Scientist: How does an antibody grip a surface where greasy side chains sit among charges and exposed strand edges? That is the problem on the bacterial co-chaperonin GroES.

The target sequence is: MTIRPLDNMVLVRVMSPSDRTSSGILIPETVKESPKEGLVIAIGDSTEIKVKVGDQVIFAKDMGFEINYEGNSYLILPNKAILAVIE

The starting antibody Fv, numbered sequentially along each chain, is: VH: QVQLVQSGSELKKPGASVKVSCKASGYTFTNYAMNWVRQAPGQGLEWMGWIVARSGFPTYAQGFTGRFVFSLDTSVSTAYLQISSLKAEDTAVYYCARDLLAFSRYGITFTGLAVWGQGTTVTVSS VL: DIQMTQSPSTLSASVGDRVTITCRASQSISDKLAWYQQKPGKAPKLLIYKASSLQSGVPSRFSGSGSGTEFTLTISSLQPDDFATYYCQQSQIETFTFGQGTKLEIK

Modelled complex:
């Protein structure tokens, strides 16, 4: 992966619904929830960013720009769109 | 001194489950992902996926999104591979492996699998 | 997924020979390629990363080259310890696929 976020931007790999249900719990396809969880892939240089590479986060999807790169879905988000770290 | 030590070989019947462990030592566990690689008898290597040790966020390769579950326990620097509803075609050697480079603030990367466990043979037979 | 195709599948050679193994990617992977050596009953060993960078502890007779879709592993003067199976692996995008392997046998 060669995308490096600038300033206060964060690159997030979006968690697919199938990843959440791989343990045997089924979520019907007709109950669409916006993917709001993902993995922090990279962070910009701003000291305001409090998440770290490798964190799993909850984010506001509508504040980002979607990037599809080599079959993977990513979002570039401003830091303020990151709502929580899942611990 | 960097080392990955896997649990011992397993003989299982179809339909059973198995959990393979991979204990890491000599490095900061949470700065890397743990990769799992399968090799069926007489076959090549298959990348099964990885789990980011910092968060426990797994990624599964196509074909491994069902009965295969990655997990970890950071308190003992150990990663696990669980295979449920075992089939004869699950007979293989399973390796854990770590990338050459730690993650940095500028990205999660994959460079090349520099550190390997010794492998765990899982045999599934009637 | 990116498909990785190695050639030849099997290669017979003598000690002292110069050996070249190739790996072709189904789409461009830049320089994001690793080479591994595996002996029977043992875990793979990383030889080369980023197409041409030699891993620490690997003899200098091993070298890698290529970018984009076509890559080579070269052993300049084959030694008895080099008879093994060799795998390439792309590291550009998940899924990080391996080639099917090239078995290097003593002639």
């Amino acid at each position: 992966m060669t995308i490096r976020p600038l300033d206060n931007m964060v690159l997030v790999r979006v968690m697919s619904p199938s990843d959440r249900t791989s343990s045997g719990i089924l979520i019907p396809e007709t109950v669409k929830e916006s993917p709001k969880e993902g993995l922090v892939i990279a962070i910009g240089d701003s000291t305001e960013i409090k998440v770290k590479v490798g964190d799993q986060v909850i984010f506001a999807k509508d504040m980002g720009f979607e990037i599809n790169y080599e079959g993977n879905s990513y979002l570039i988000l401003p830091n303020k769109a990151i709502l929580a770290v899942i611990e | 001194q960097v080392q990955l030590v896997q649990s011992g070989s397993e003989l299982k019947k179809p339909g059973a489950s198995v959990k393979v462990s991979c204990k890491a030592s000599g490095y900061t566990f949470t700065n890397y992902a743990m990769n799992w690689v399968r090799q069926a008898p007489g076959q090549g290597l298959e990348w099964m996926g990885w789990i980011v040790a910092r968060s426990g966020f797994p990624t599964y390769a196509q074909g491994f999104t069902g009965r295969f579950v990655f997990s970890l326990d950071t308190s003992v620097s150990t990663a696990y591979l669980q295979i449920s509803s075992l089939k004869a075609e699950d007979t293989a050697v399973y390796y854990c492996a770590r990338d050459l480079l730690a993650f940095s603030r500028y990205g999660i990367t994959f460079t090349g699998l520099a550190v390997w466990g010794q492998g765990t043979t899982v045999t599934v037979s009637s | 997924d990116i498909q990785m195709t190695q050639s030849p599948s099997t290669l017979s050679a003598s000690v002292g020979d110069r050996v070249t193994i190739t790996c072709r990617a189904s789409q461009s992977i830049s320089d994001k390629l690793a080479w591994y050596q595996q002996k029977p009953g043992k875990a793979p060993k990383l030889l080369i990363y980023k197409a041409s960078s030699l891993q620490s502890g690997v003899p200098s007779r091993f070298s890698g080259s290529g970018s984009g879709t076509e890559f080579t592993l070269t052993i300049s003067s084959l030694q008895p310890d080099d008879f093994a199976t060799y795998y390439c692996q792309q590291s550009q995008i998940e899924t990080f696929t391996f080639g099917q392997g090239t078995k290097l046998e003593i002639k």

Colleague: The structures are models, so every effect on binding is a prediction, not a measurement. Each round is compared with the incumbent, the best design so far.

Scientist: Would you expect light-chain E94D to help engage the target?

Colleague: Yes, it should help, and it becomes the incumbent. In CDR-L3, Glu94 forms a salt bridge with target Arg13. Asp keeps it, packs against target Arg13, Ile41 and Tyr74, and hydrogen-bonds to that tyrosine. This fuller contact probably outweighs heavy-chain Thr59 losing its hydrogen bond to target Arg13.

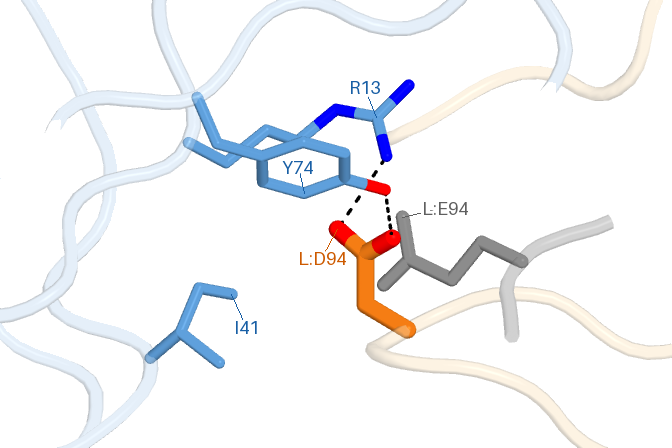
Light-chain E94D beside target Arg13, Ile41 and Tyr74, with the old binder laid onto the new pose, the old side chain gray, the new orange and the target blue. In every panel, a dashed line is a polar contact in that particular model; the text follows the consensus of the predictions, so the two can differ.

Scientist: True or false: with heavy-chain S55M, the antibody binds less well than the incumbent.

Colleague: True, far less well, by prediction. Ser55 in CDR-H2 hydrogen-bonds to the backbone of target Gly54 and lies against target Asp55 and Gln56. Met yields no reliable pose, perhaps because it is larger and lacks the hydroxyl.

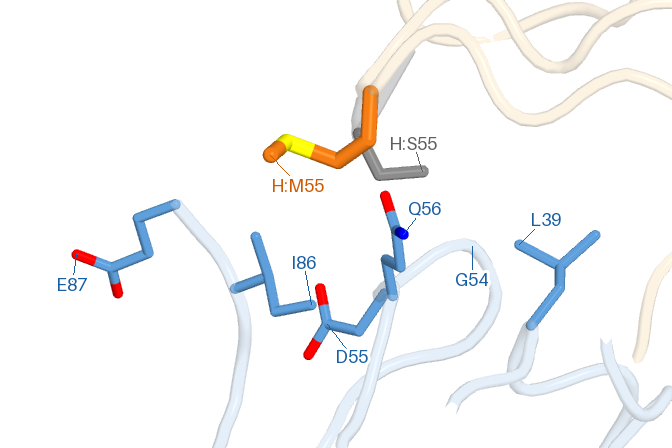
Heavy-chain S55M near target Gly54, Asp55 and Gln56.

Scientist: Are heavy-chain F103P, S104D and Y106N likely to strengthen binding?

Colleague: No, they are predicted to weaken it greatly. In CDR-H3, Phe103 rests on target Val53, which Pro only grazes, and position 104 stays marginal. Tyr106 pairs backbones with target Ile43 and packs against target Asp45, while Asn does neither. Losing two aromatic rings may matter, but the effects cannot be separated.

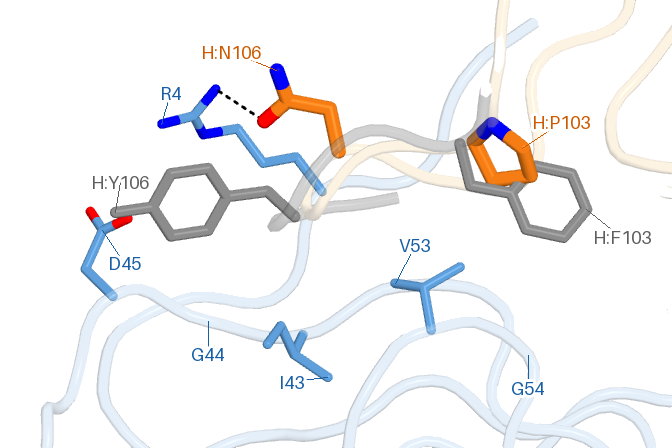
Heavy-chain Y106N and F103P near target Ile43, Asp45 and Val53.

Scientist: Would you expect heavy-chain F57Y to help?

Colleague: No, it should hinder engagement. In CDR-H2, both rings contact target Met15, Gly38, Leu39 and Gln56, though light-chain backbone hydrogen bonds to target Glu70 disappear. The local contacts don't explain the decline, but a hydroxyl may suit this largely nonpolar patch poorly.

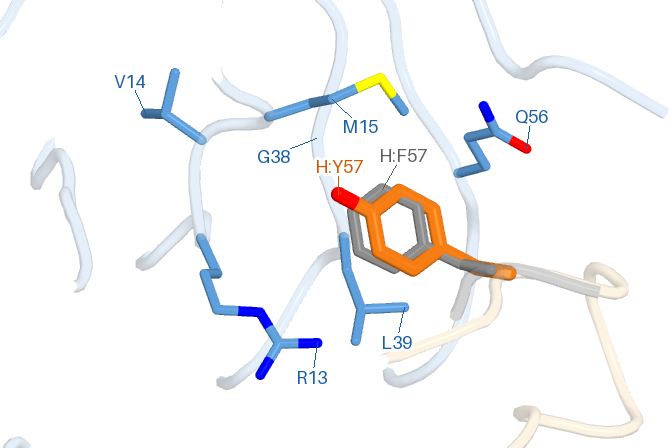
Heavy-chain F57Y among target Met15, Gly38, Leu39 and Gln56.

Scientist: True or false: heavy-chain S104M leaves binding weaker than the incumbent's.

Colleague: True, much weaker in the model. Ser and Met alike only brush target Val53, so the contacts offer no explanation. The shape of CDR-H3 may depend on this position.

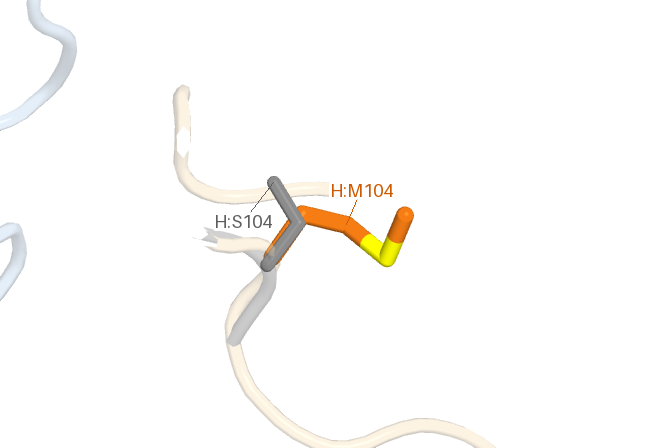
Heavy-chain S104M, with no target residue close enough to draw.

Scientist: Are heavy-chain Y106D and light-chain Q92L likely to strengthen binding?

Colleague: No, the prediction is far weaker binding, with no trustworthy pose. Asp would put negative charge where Tyr106 meets target Asp45. Leu lacks the amide that lets Gln92, in CDR-L3, hydrogen-bond to target Tyr69. Either could be responsible.

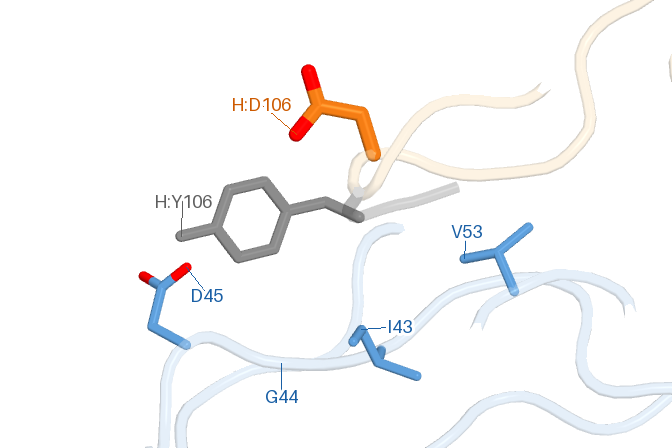
Heavy-chain Y106D near target Ile43, Gly44 and Asp45.

Scientist: Would you expect heavy-chain S55M and F57L, with light-chain D94Q, to help?

Colleague: No, they should hinder engagement severely, and the pose is again uncertain. They remove the hydroxyl bonded to target Gly54, the ring on target Met15 and the charge paired with target Arg13. S55M alone is already very damaging, so we learn little about the others.

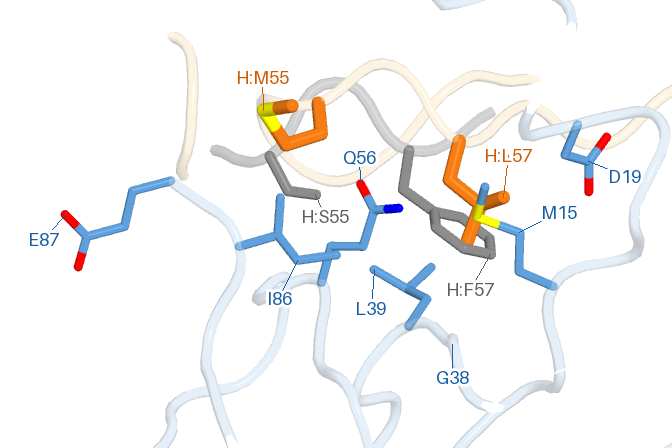
Heavy-chain F57L and S55M near target Met15, Leu39 and Gln56.

Scientist: True or false: heavy-chain Y106F and I108R bind less well than the incumbent.

Colleague: True, far less well by prediction, and no dependable pose emerges. These CDR-H3 positions pair backbones with target Ile43 and Ile41, respectively. Ile108 also packs against target Ile41, a greasy spot plausibly unsuited to Arg, though Tyr106's lost hydroxyl could contribute.

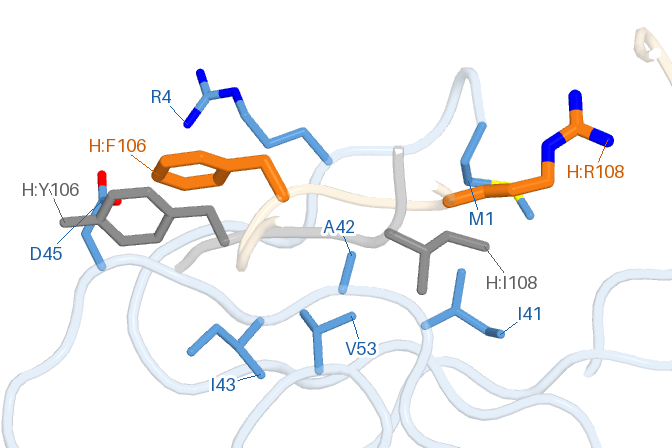
Heavy-chain Y106F and I108R near target Ile41, Ile43 and Asp45.

Scientist: Are heavy-chain P58T and G107R, with light-chain I93T, likely to strengthen binding?

Colleague: Yes, that is the prediction, and all three enter the incumbent. Gly107 in CDR-H3 hardly reaches the target, whereas Arg hydrogen-bonds to the backbone of target Ile3 and packs against target Ala42. Thr58 in CDR-H2 skims target Asp19, where Pro has no steady contact. In CDR-L3, Thr93 keeps target Tyr69 and adds Glu70, but loses Ile's contacts with target Met1 and Tyr74. This round alone cannot assign credit.

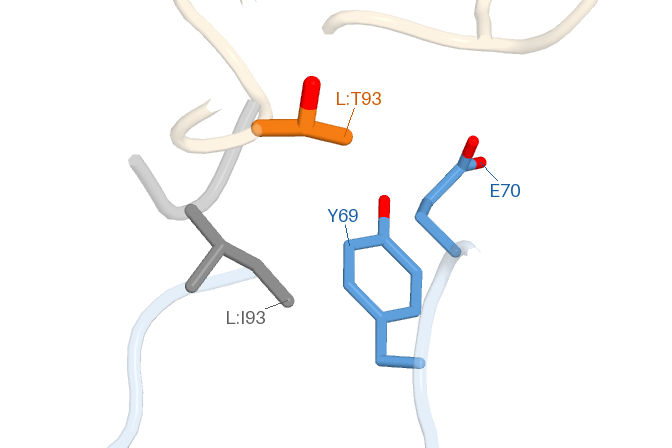
Light-chain I93T beside target Tyr69 and Glu70, with the old binder laid onto the new pose.

Scientist: Would you expect heavy-chain F57L by itself to help?

Colleague: No, it should hinder engagement. Leu keeps target Met15, Leu39 and Gln56 but misses Gly38, and heavy-chain Arg54 loses its salt bridge to target Asp55. A flat ring seems to cover this patch better than a branched chain.

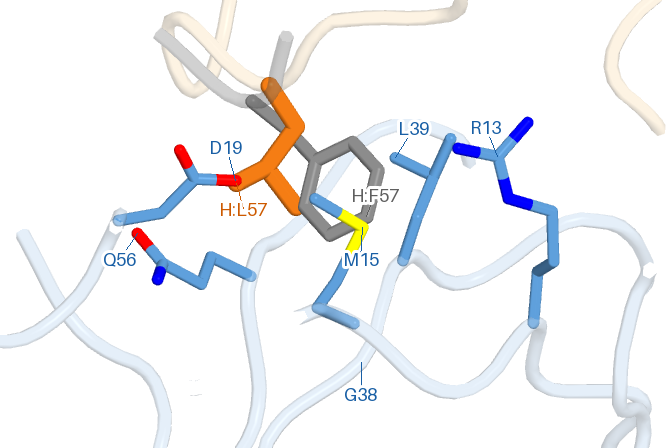
Heavy-chain F57L among target Met15, Gly38, Leu39 and Gln56.

Scientist: True or false: with heavy-chain R105D and light-chain D94F, binding falls below the incumbent's.

Colleague: False; it is predicted to bind better, and both are carried forward. Phe94 gives up Asp's salt bridge to target Arg13 but packs against target Arg13, Ile41, Asn72 and Tyr74, with a backbone hydrogen bond to Asn72. Light-chain Gln92 gains hydrogen bonds to target Glu70 and Asn72. Broad packing may outweigh the ion pair. Position 105 in CDR-H3 only grazes target Ile43 and Val53 either way, but its charge reversal could also contribute.

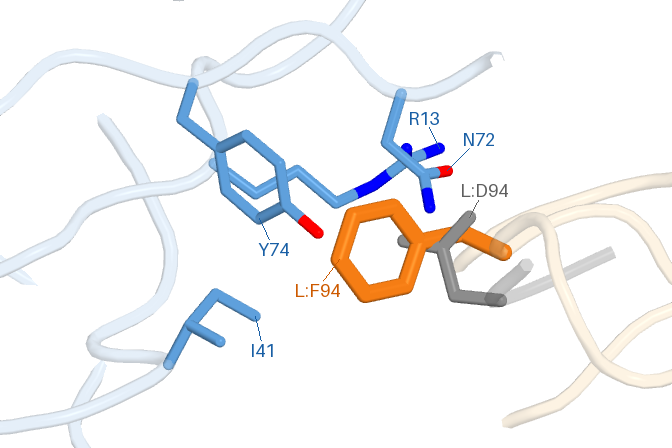
Light-chain D94F among target Arg13, Ile41, Asn72 and Tyr74.

Scientist: Is heavy-chain S55Q, with light-chain S30V and K32R, likely to strengthen binding?

Colleague: No, it is expected to weaken it sharply. Gln55 loses Ser's hydrogen bond to target Gly54 and rests against target Glu87 instead. The two CDR-L1 positions make little contact before or after. As with Met, extra length at 55 is a suspect, though it is not isolated here.

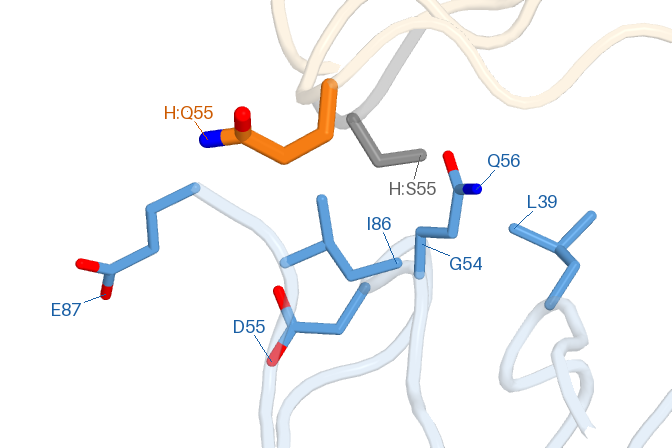
Heavy-chain S55Q near target Gly54, Gln56 and Glu87.

Scientist: Would you expect heavy-chain R107G to help?

Colleague: No, it should hinder engagement. Returning to Gly removes packing against target Thr2 and Ala42 and the hydrogen bond to target Ile3. This isolates Arg107's contribution, which probably comes from reaching the target's N-terminus.

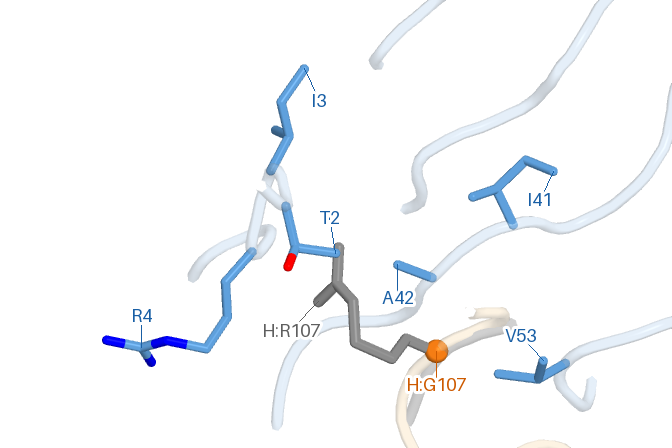
Heavy-chain R107G near target Thr2, Ile3 and Ala42.

Scientist: True or false: heavy-chain I108V with light-chain F94L binds less well than the incumbent.

Colleague: True, by a wide predicted margin. Val108 still pairs backbones with target Ile41 but no longer reaches target Leu39. Leu94 keeps only target Arg13 among Phe's partners. Both smaller side chains lose packing, so they may share the blame.

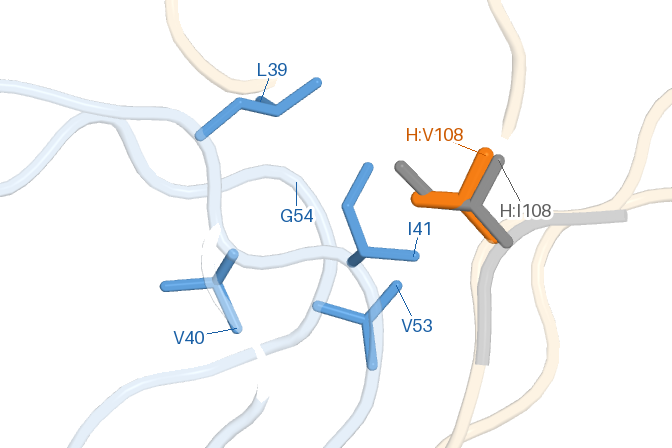
Heavy-chain I108V beside target Leu39, Ile41 and Val53.

Scientist: Are heavy-chain T58K and I108F, with light-chain T93V, likely to strengthen binding?

Colleague: No, the model has it far weaker. Phe108 keeps target Ile41 and Val53 but, despite its size, loses Leu39, hinting that shape matters. Lys58 makes no steady contact, Val93 loses target Asn72, and heavy-chain Arg54's salt bridge to target Asp55 breaks. No single cause can be picked out.

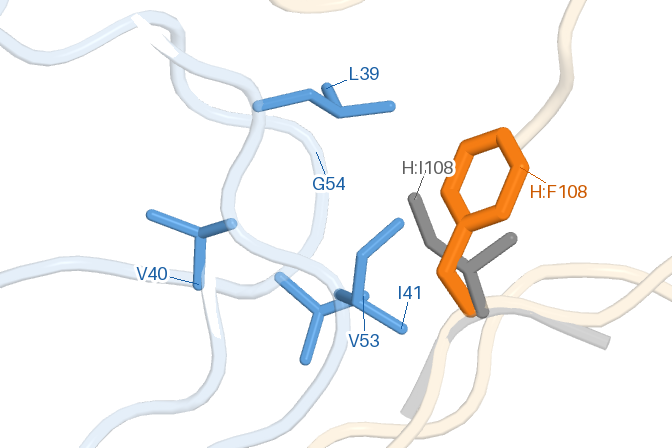
Heavy-chain I108F beside target Leu39, Ile41 and Val53.

Scientist: Which design is best overall?

Colleague: The one carrying heavy-chain P58T, R105D and G107R with light-chain I93T and E94F. It is predicted to bind far better than the start, with a confidently modelled interface.

Its sequence is: VH: QVQLVQSGSELKKPGASVKVSCKASGYTFTNYAMNWVRQAPGQGLEWMGWIVARSGFTTYAQGFTGRFVFSLDTSVSTAYLQISSLKAEDTAVYYCARDLLAFSDYRITFTGLAVWGQGTTVTVSS VL: DIQMTQSPSTLSASVGDRVTITCRASQSISDKLAWYQQKPGKAPKLLIYKASSLQSGVPSRFSGSGSGTEFTLTISSLQPDDFATYYCQQSQTFTFTFGQGTKLEIK

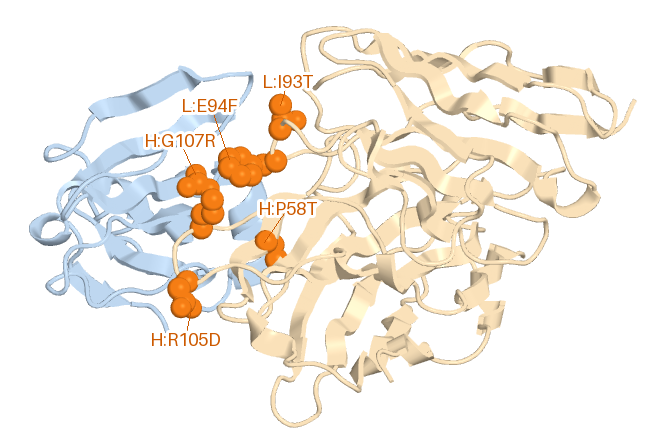
The final complex, with the target pale blue, the binder pale orange and side chains that differ from the start as orange spheres.

Scientist: So what does this target want from a binder?

Colleague: The predictions favor close nonpolar packing bordered by hydrogen bonds to the target's backbone. In the heavy chain, that means a small Ser55 bonded to target Gly54, Phe57 covering target Met15 and Leu39, and a long Arg107 reaching target Ile3. Heavy-chain Tyr106 and Ile108 pair with the target's Ile41 to Ile43 strand, and Phe103 covers target Val53, though these three change only in combinations. In the light chain, the best model has Phe94 against target Arg13, Ile41 and Tyr74, with polar Gln92 bonding to target Glu70 and Asn72.

In the heavy chain, the predictions argue against long side chains at 55, Tyr or Leu at 57, Gly at 107, and Met at 104, even though that position hardly meets the target. More tentatively, they discourage replacing heavy-chain Tyr106 or Ile108, or shrinking light-chain Phe94.